Side-chain preferences of an antibody Fv against a PDZ domain-containing protein

The target was a PDZ domain-containing protein from Lophotrochozoa, and the sequence used may represent a single domain of it. The site comprised a helical stretch from R92 to H100, strand residues M43, V44, I45 and E59, and nearby loops, including P37 to P42. It offered a mixture of hydrophobic side chains and charges of both signs.

Target sequence: MLKPAKQPPKSPSPTKNKREPRHWNERVHECILSAGPEGLFPMVIKGGAENGQFCYIGEIKQDQMNYHSGKLHHDEILLEIQGQKVSGFTLRDLLEWLKHVSKNSAPVMFKTIKAGE

Starting Fv: VH: EVQLVESGGGLVQPGGSLRLSCAASGFPFGPYEVHWVRQAPGKGLEWVAEFSIRFEIKYYADSVKGRFTISADTSKNTAYLQMNSLRAEDTAVYYCARINLEISQFWFHYLFEYWGQGTLVTVSS VL: DIQMTQSPSSLSASVGDRVTITCRASQSNVYLVAWYQQKPGKAPKLLIYSTSRLQSGVPSRFSGSRSGTDFTLTISSLQPEDFATYYCQQEYSHPSTFGQGTKVEIK

Predicted structure:
């Protein structure tokens, strides 16, 4: 008795994809979130122009983040916060800007890019 | 060293005006927030006004909104508090203070790390 | 606005005593409190920031903590130079607001 073939499994991919960083704008991610009850944002921000670096995201406590859309990840470079371009900021200036835009748990829009571009 | 020196206090009648100055030395004002905090005689501290010079953002206590104006002149490294329509309850020592933002793992910090010596404003008939 | 309510308004203590001052926030979203010491005729001096962090040059006998909306400044062994008025301040929300103060006096 022949068993009718159900859908065949998809062919395995002949090659695995490596990194695909082609264009800067294709890697830009948007995220909207509010400061949580544990403080401004349960993440570490590192770098800054005083260290010759972009400001970037370090450790995140993901289960404490108050996301409205999108998500932030470790090592993402901060490009824009609430309409302000921040890529040339010192860490001090970035934290001061965040303080002002995040008050009273206001939603804050972040634009980030993955490190390694 | 960081220093803040207030000036411009004095005796004024109700309804009058004064302009306070806060001269900074040992640092440029431009990258920092400046605050005014007052203390009525025998009373506690009351925050009055804030100016984020870098971002041009100003805030005022409700008790002074519409009467007080905070400003700065970065070329003179000096902040100002213009006080109009003064009332007896505005009588206080006025301090200027600079915040210092500490970078921490999870927090902003409004640290009034540096204070001037204060200038006395007395509003009486 | 967030109200910060200190207790007690004053206390008397002896050198060597453990002193505890409490500051209650009117809202549960306050997490960041600073503590200041003020002596007569002087500007306030920052002691504690971010609830529990000690400012540089401040003796380790000072400490801060939080339990819910209650924030505590503790002086573990009171010294002669610690007789002063102490203020809490919420450092997160606008407008930034201070407690009414606690005067620590010699017994």

Binder residues carry the prefix H: or L: for the heavy or light chain, target residues carry none, and numbering is sequential along each chain. All structures and binding effects described here were computed, and none was measured. A script chose the changes, and each variant was built on and compared with the best design so far.

The first variant, H:F55I in CDR-H2, underperformed in silico. The phenylalanine had rested against F89, D93, E96 and W97, whereas the isoleucine variant could not be placed reliably. A branched aliphatic side chain probably covered this partly aromatic patch less well than a flat ring.

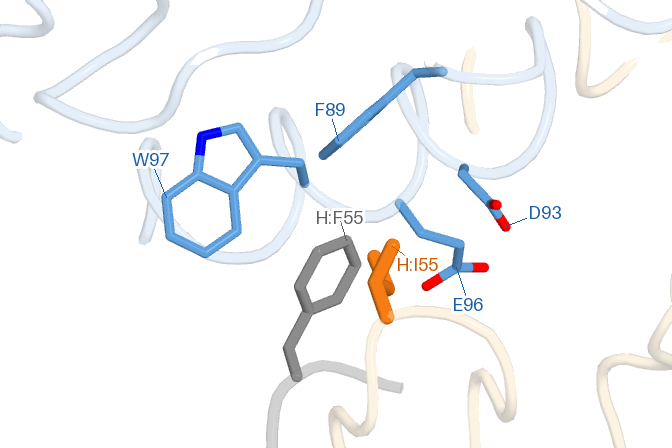
H:F55I beside F89, D93, E96 and W97, with the old side chain in gray, the new one in orange and target residues in blue. The close-ups each come from a single predicted structure, whose polar contacts are dashed; the text goes by what most predictions agree on, which may be fewer bonds.

H:E33P, in CDR-H1, was expected to hurt binding. The glutamate had formed a salt bridge with K99 and a hydrogen bond to H100, although it lay close to the like charge of E96. Proline could supply neither bond, which may have mattered in this background, but the resulting pose was too uncertain to tell.

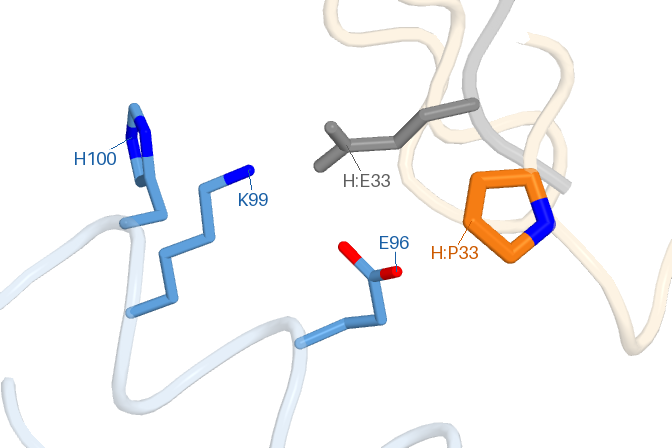
H:E33P with E96, K99 and H100.

Together, H:S52G, H:L101T and H:F106Y underperformed in silico. The serine had hydrogen-bonded to E96 and touched H100, while in CDR-H3 the leucine had met E96 and the phenylalanine P42 and M43. No dependable pose emerged, and the loss could not be assigned to any one change.

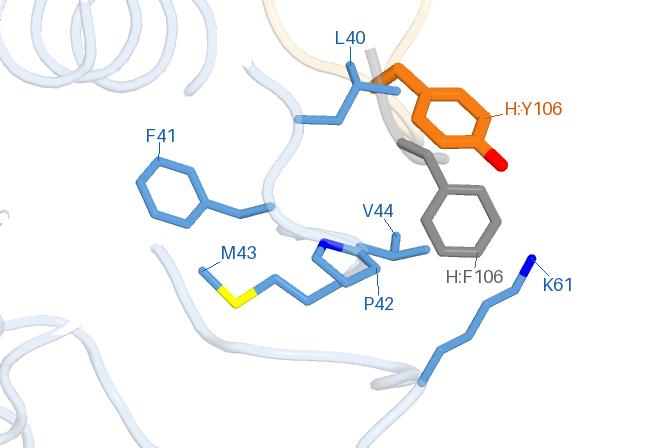
H:F106Y with the target segment L40 to V44 and with K61.

A loss was also predicted for H:Q105W in CDR-H3. The glutamine had lain against V44. The much bulkier indole may have been hard to accommodate beside the strand, although its placement remained unresolved.

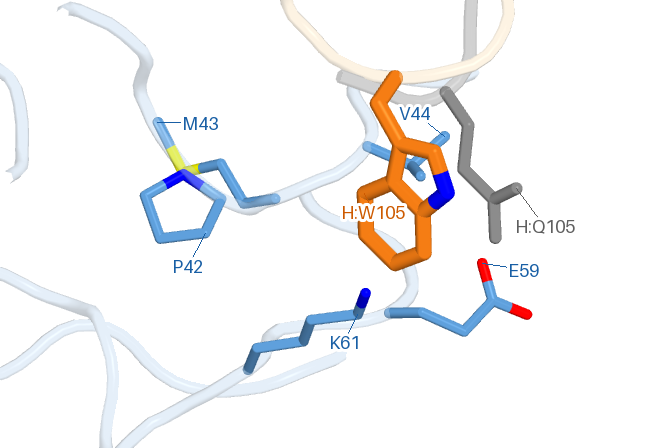
H:Q105W with P42, M43, V44, E59 and K61.

The CDR-H2 change H:R54G was expected to hurt. It removed a salt bridge to D93 and left the binding geometry uncertain. Either the missing side chain or the added flexibility of glycine could have been responsible.

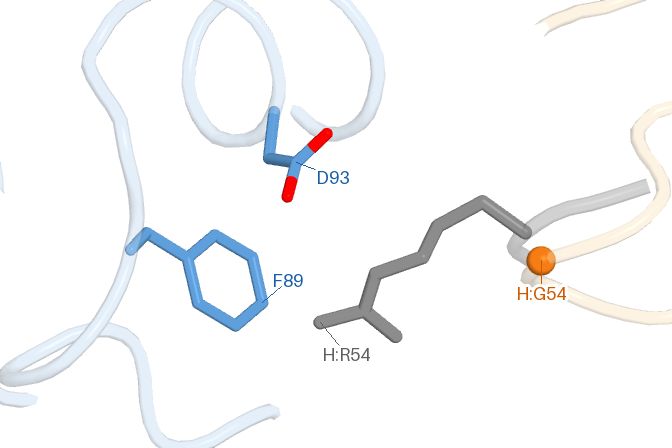
H:R54G near F89 and D93, with the variant laid onto the earlier design's pose.

With H:I103Q in CDR-H3, the variant outperformed the starting design in silico and became the best design so far. Isoleucine had made nonpolar contacts with L91 and L95. Glutamine kept the L95 contact and hydrogen-bonded to the backbone of M43 and I45. H:F106 also reached V44 and E59, while H:Q105 left V44 and H:Y110 lost its hydrogen bond to K103. An amide can both donate and accept hydrogen bonds, so it plausibly anchored the loop to exposed strand backbone in a way that a hydrocarbon could not.

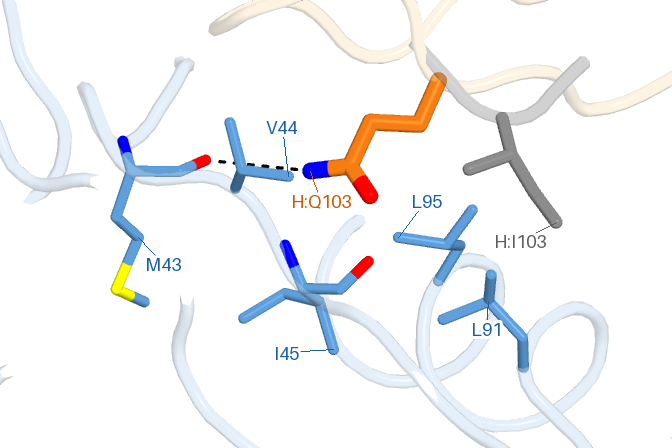
H:I103Q with M43, V44, I45, L91 and L95.

The CDR-H3 pair H:L101I and H:W107D was expected to help, and both changes were carried forward. At H:101, contact shifted from R92 and E96 to L95 and E96, giving the aliphatic side chain a hydrophobic partner. The tryptophan had lain against E38 and L40, whereas aspartate only grazed L40. The large ring therefore seemed dispensable, but neither change could be credited alone.

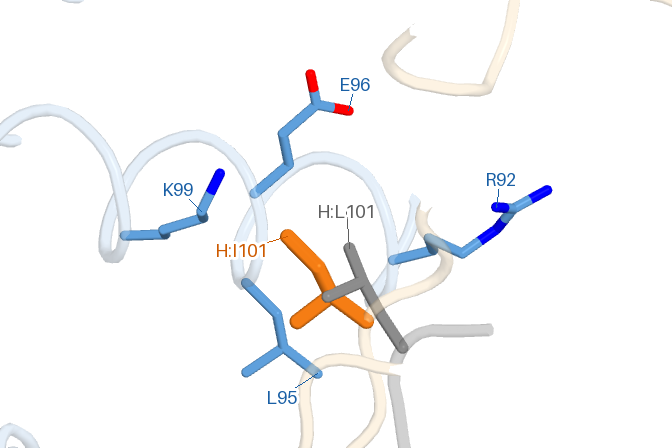
H:L101I with R92, L95, E96 and K99.

Tried again in this background, H:F55I underperformed in silico by a wide margin. The ring had still been seated on F89, D93, E96 and W97, and its replacement again left no trustworthy pose. The gains in CDR-H3 apparently did not relieve the need for it.

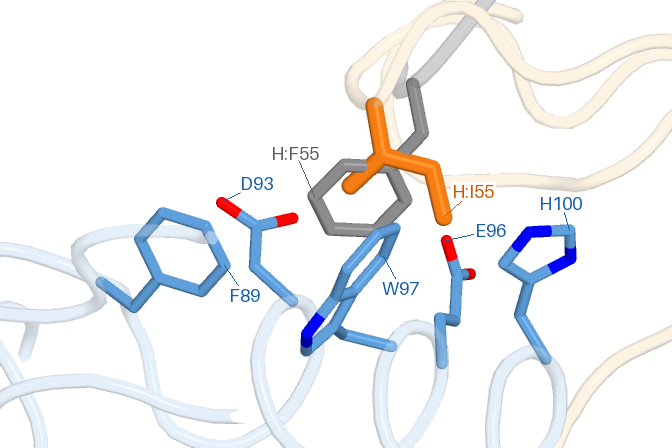
H:F55I with F89, D93, E96, W97 and H100.

On its own, H:F106Y made little predicted difference and was not kept. Tyrosine preserved the contacts with P42, M43, V44, E59 and K61, but not I60. H:D107 and L:L32 settled against L40 and H:F108 against I45, while H:Q103 lost its M43 hydrogen bond and its L95 contact. These gains and losses may have cancelled.

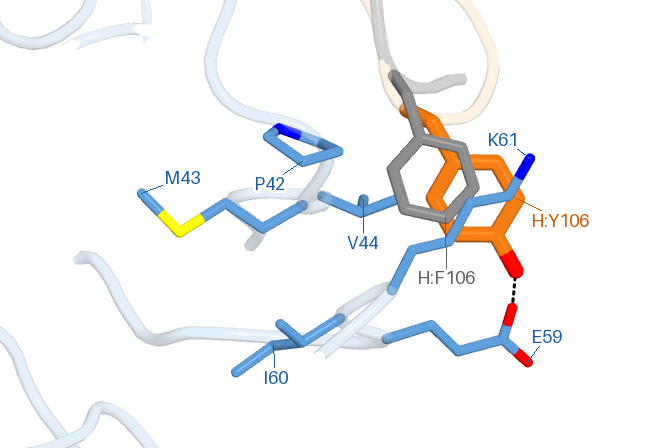
H:F106Y with P42, M43, V44, E59, I60 and K61.

Combining H:R54T and H:I57L in CDR-H2 with H:I99G in CDR-H3 gave about the same performance in silico, so the best design so far stood. Threonine gave up the salt bridge and only brushed D93, leucine kept H100 but lost W97, and glycine dropped a marginal contact with K99. H:F108 also parted from L98. The D93 salt bridge thus appeared not to be essential here, and its loss may not fully explain the earlier glycine result at H:54.

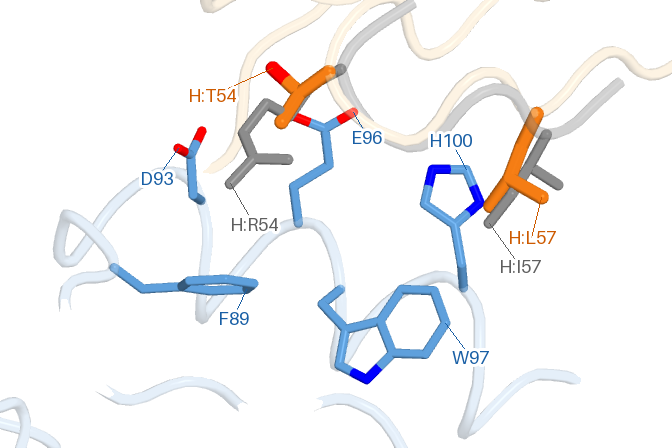
H:I57L and H:R54T with F89, D93, E96, W97 and H100.

H:E50D in CDR-H2, combined with H:I101E, was expected to hurt severely. H:E50 had paired with K99, and H:I101 had lain against L95 and E96. The variant could not be positioned with any certainty. The shorter aspartate may have fallen short of K99, and the new glutamate may have been repelled by E96, but the two effects were not separated.

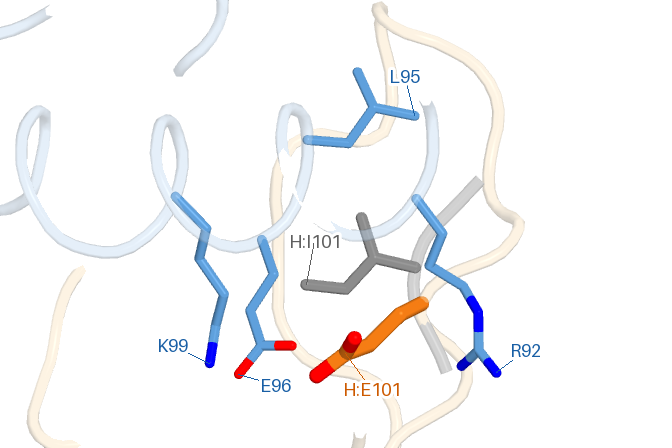
H:I101E near R92, L95, E96 and K99, with the variant laid onto the earlier design's pose.

In CDR-L1, L:V30G outperformed the best design so far in silico and was adopted. Valine had made no persistent target contact, and glycine only skimmed E38. However, the framework residue L:R66 gained a salt bridge to E38, and L:Y92 met G39. The benefit was probably indirect, with a smaller, more flexible residue letting its neighbours approach the target loop.

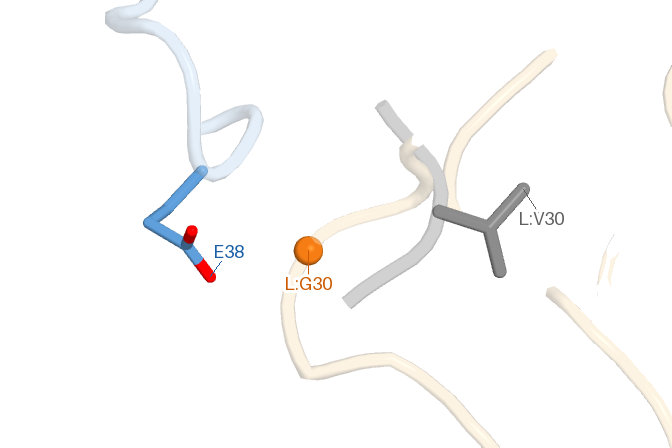
L:V30G near E38, with the old binder laid onto the new pose.

The combination of H:I99E, H:Q105G and the CDR-L3 change L:H94T was expected to help, and all three were retained. H:99 kept its backbone hydrogen bond to R92 and exchanged simple contact with K99 for a salt bridge. Threonine hydrogen-bonded to K103, which histidine had merely touched. H:105 stayed peripheral, brushing M43 and V44 before and only V44 afterwards. Better polar pairing with the lysines was a plausible explanation, though no change was isolated.

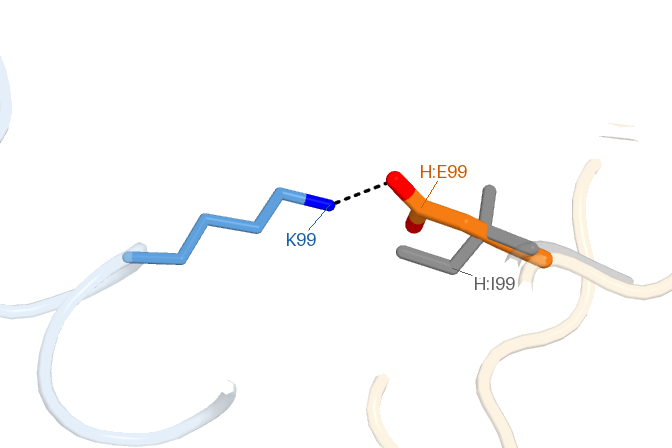
H:I99E with K99.

Predicted binding was essentially unchanged by H:P31D in CDR-H1, which was set aside. Proline had hydrogen-bonded to R92 through its backbone, whereas aspartate made only glancing contact with R92 and E96. Placing an acid near the arginine did not produce a salt bridge.

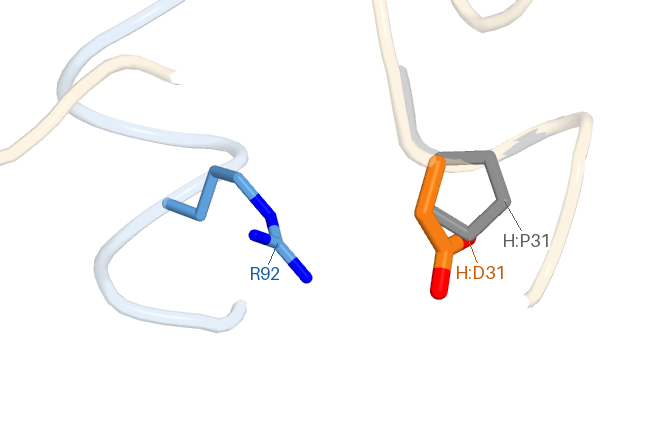
H:P31D with R92.

When H:E33P was repeated, it performed about as well in silico as the best design so far and was not adopted. Proline still touched E96 but lost the bonds to K99 and H100, along with the like-charge encounter with E96. With H:E99 now joining H:E50 at K99, the salt bridge from H:33 may have become redundant, which would explain the contrast with the earlier result.

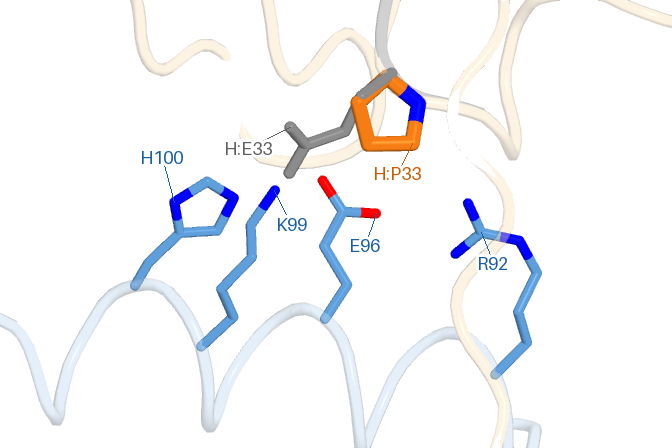
H:E33P with R92, E96, K99 and H100.

The variant carrying H:E33N, H:Q103V and the CDR-L3 change L:Y92L underperformed in silico. Asparagine retained only the E96 contact, leucine still met G39, and H:F108 lost L98. Valine kept L95 but could not hydrogen-bond to M43 and I45. Since proline had just been tolerated at H:33 and glutamine had surpassed isoleucine at H:103, those missing backbone bonds were the likeliest cause, although this was not tested separately.

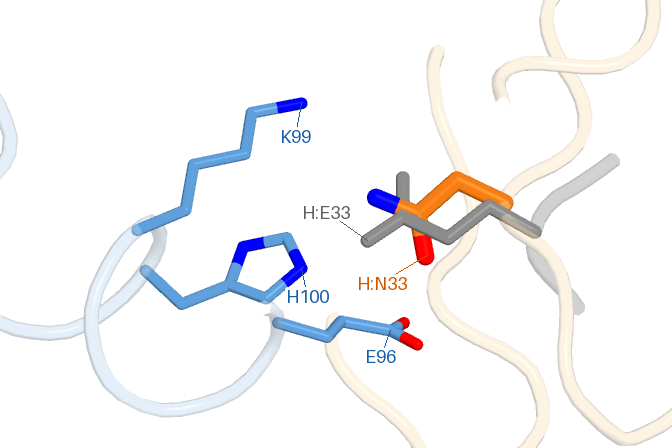
H:E33N with E96, K99 and H100.

The best design overall carried H:I99E, H:L101I, H:I103Q, H:Q105G, H:W107D, L:V30G and L:H94T. It far outperformed the starting design in silico, and its interface was predicted with confidence.

Final Fv: VH: EVQLVESGGGLVQPGGSLRLSCAASGFPFGPYEVHWVRQAPGKGLEWVAEFSIRFEIKYYADSVKGRFTISADTSKNTAYLQMNSLRAEDTAVYYCARENIEQSGFDFHYLFEYWGQGTLVTVSS VL: DIQMTQSPSSLSASVGDRVTITCRASQSNGYLVAWYQQKPGKAPKLLIYSTSRLQSGVPSRFSGSRSGTDFTLTISSLQPEDFATYYCQQEYSTPSTFGQGTKVEIK

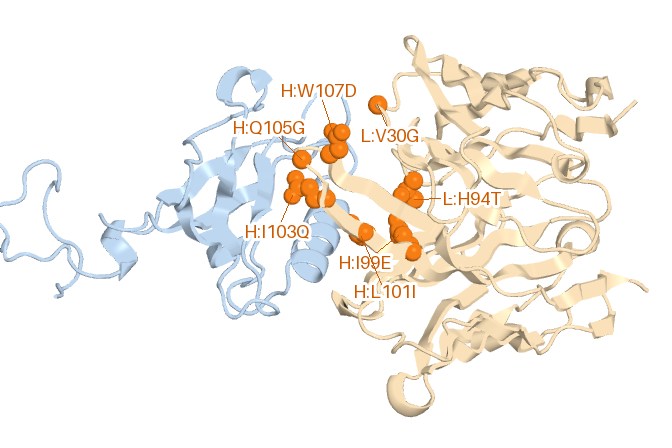
The final complex, with the target in pale blue, the binder in pale orange and side chains that differ from the start as orange spheres.

Taken together, the predictions favored an aromatic ring at H:55 against F89 and W97, and an amide at H:103 to pair with the backbone of M43 and I45. Around these, the preferred design placed an aliphatic residue at H:101 against L95, phenylalanine at H:108 against L40, L95 and L98, and a ring at H:106 across P42 to V44, where tyrosine served about equally well. With less certainty, since they changed in groups, the predictions favored glutamates at H:50 and H:99 for K99 and a small hydrogen-bonding residue at L:94 for K103. Glycine was preferred at L:30, apparently allowing L:R66 to reach E38. They argued against isoleucine at H:55, tryptophan at H:105, glycine at H:54 and small nonpolar branches at H:103, and against shortening H:E50 while placing an acid at H:101, beside E96.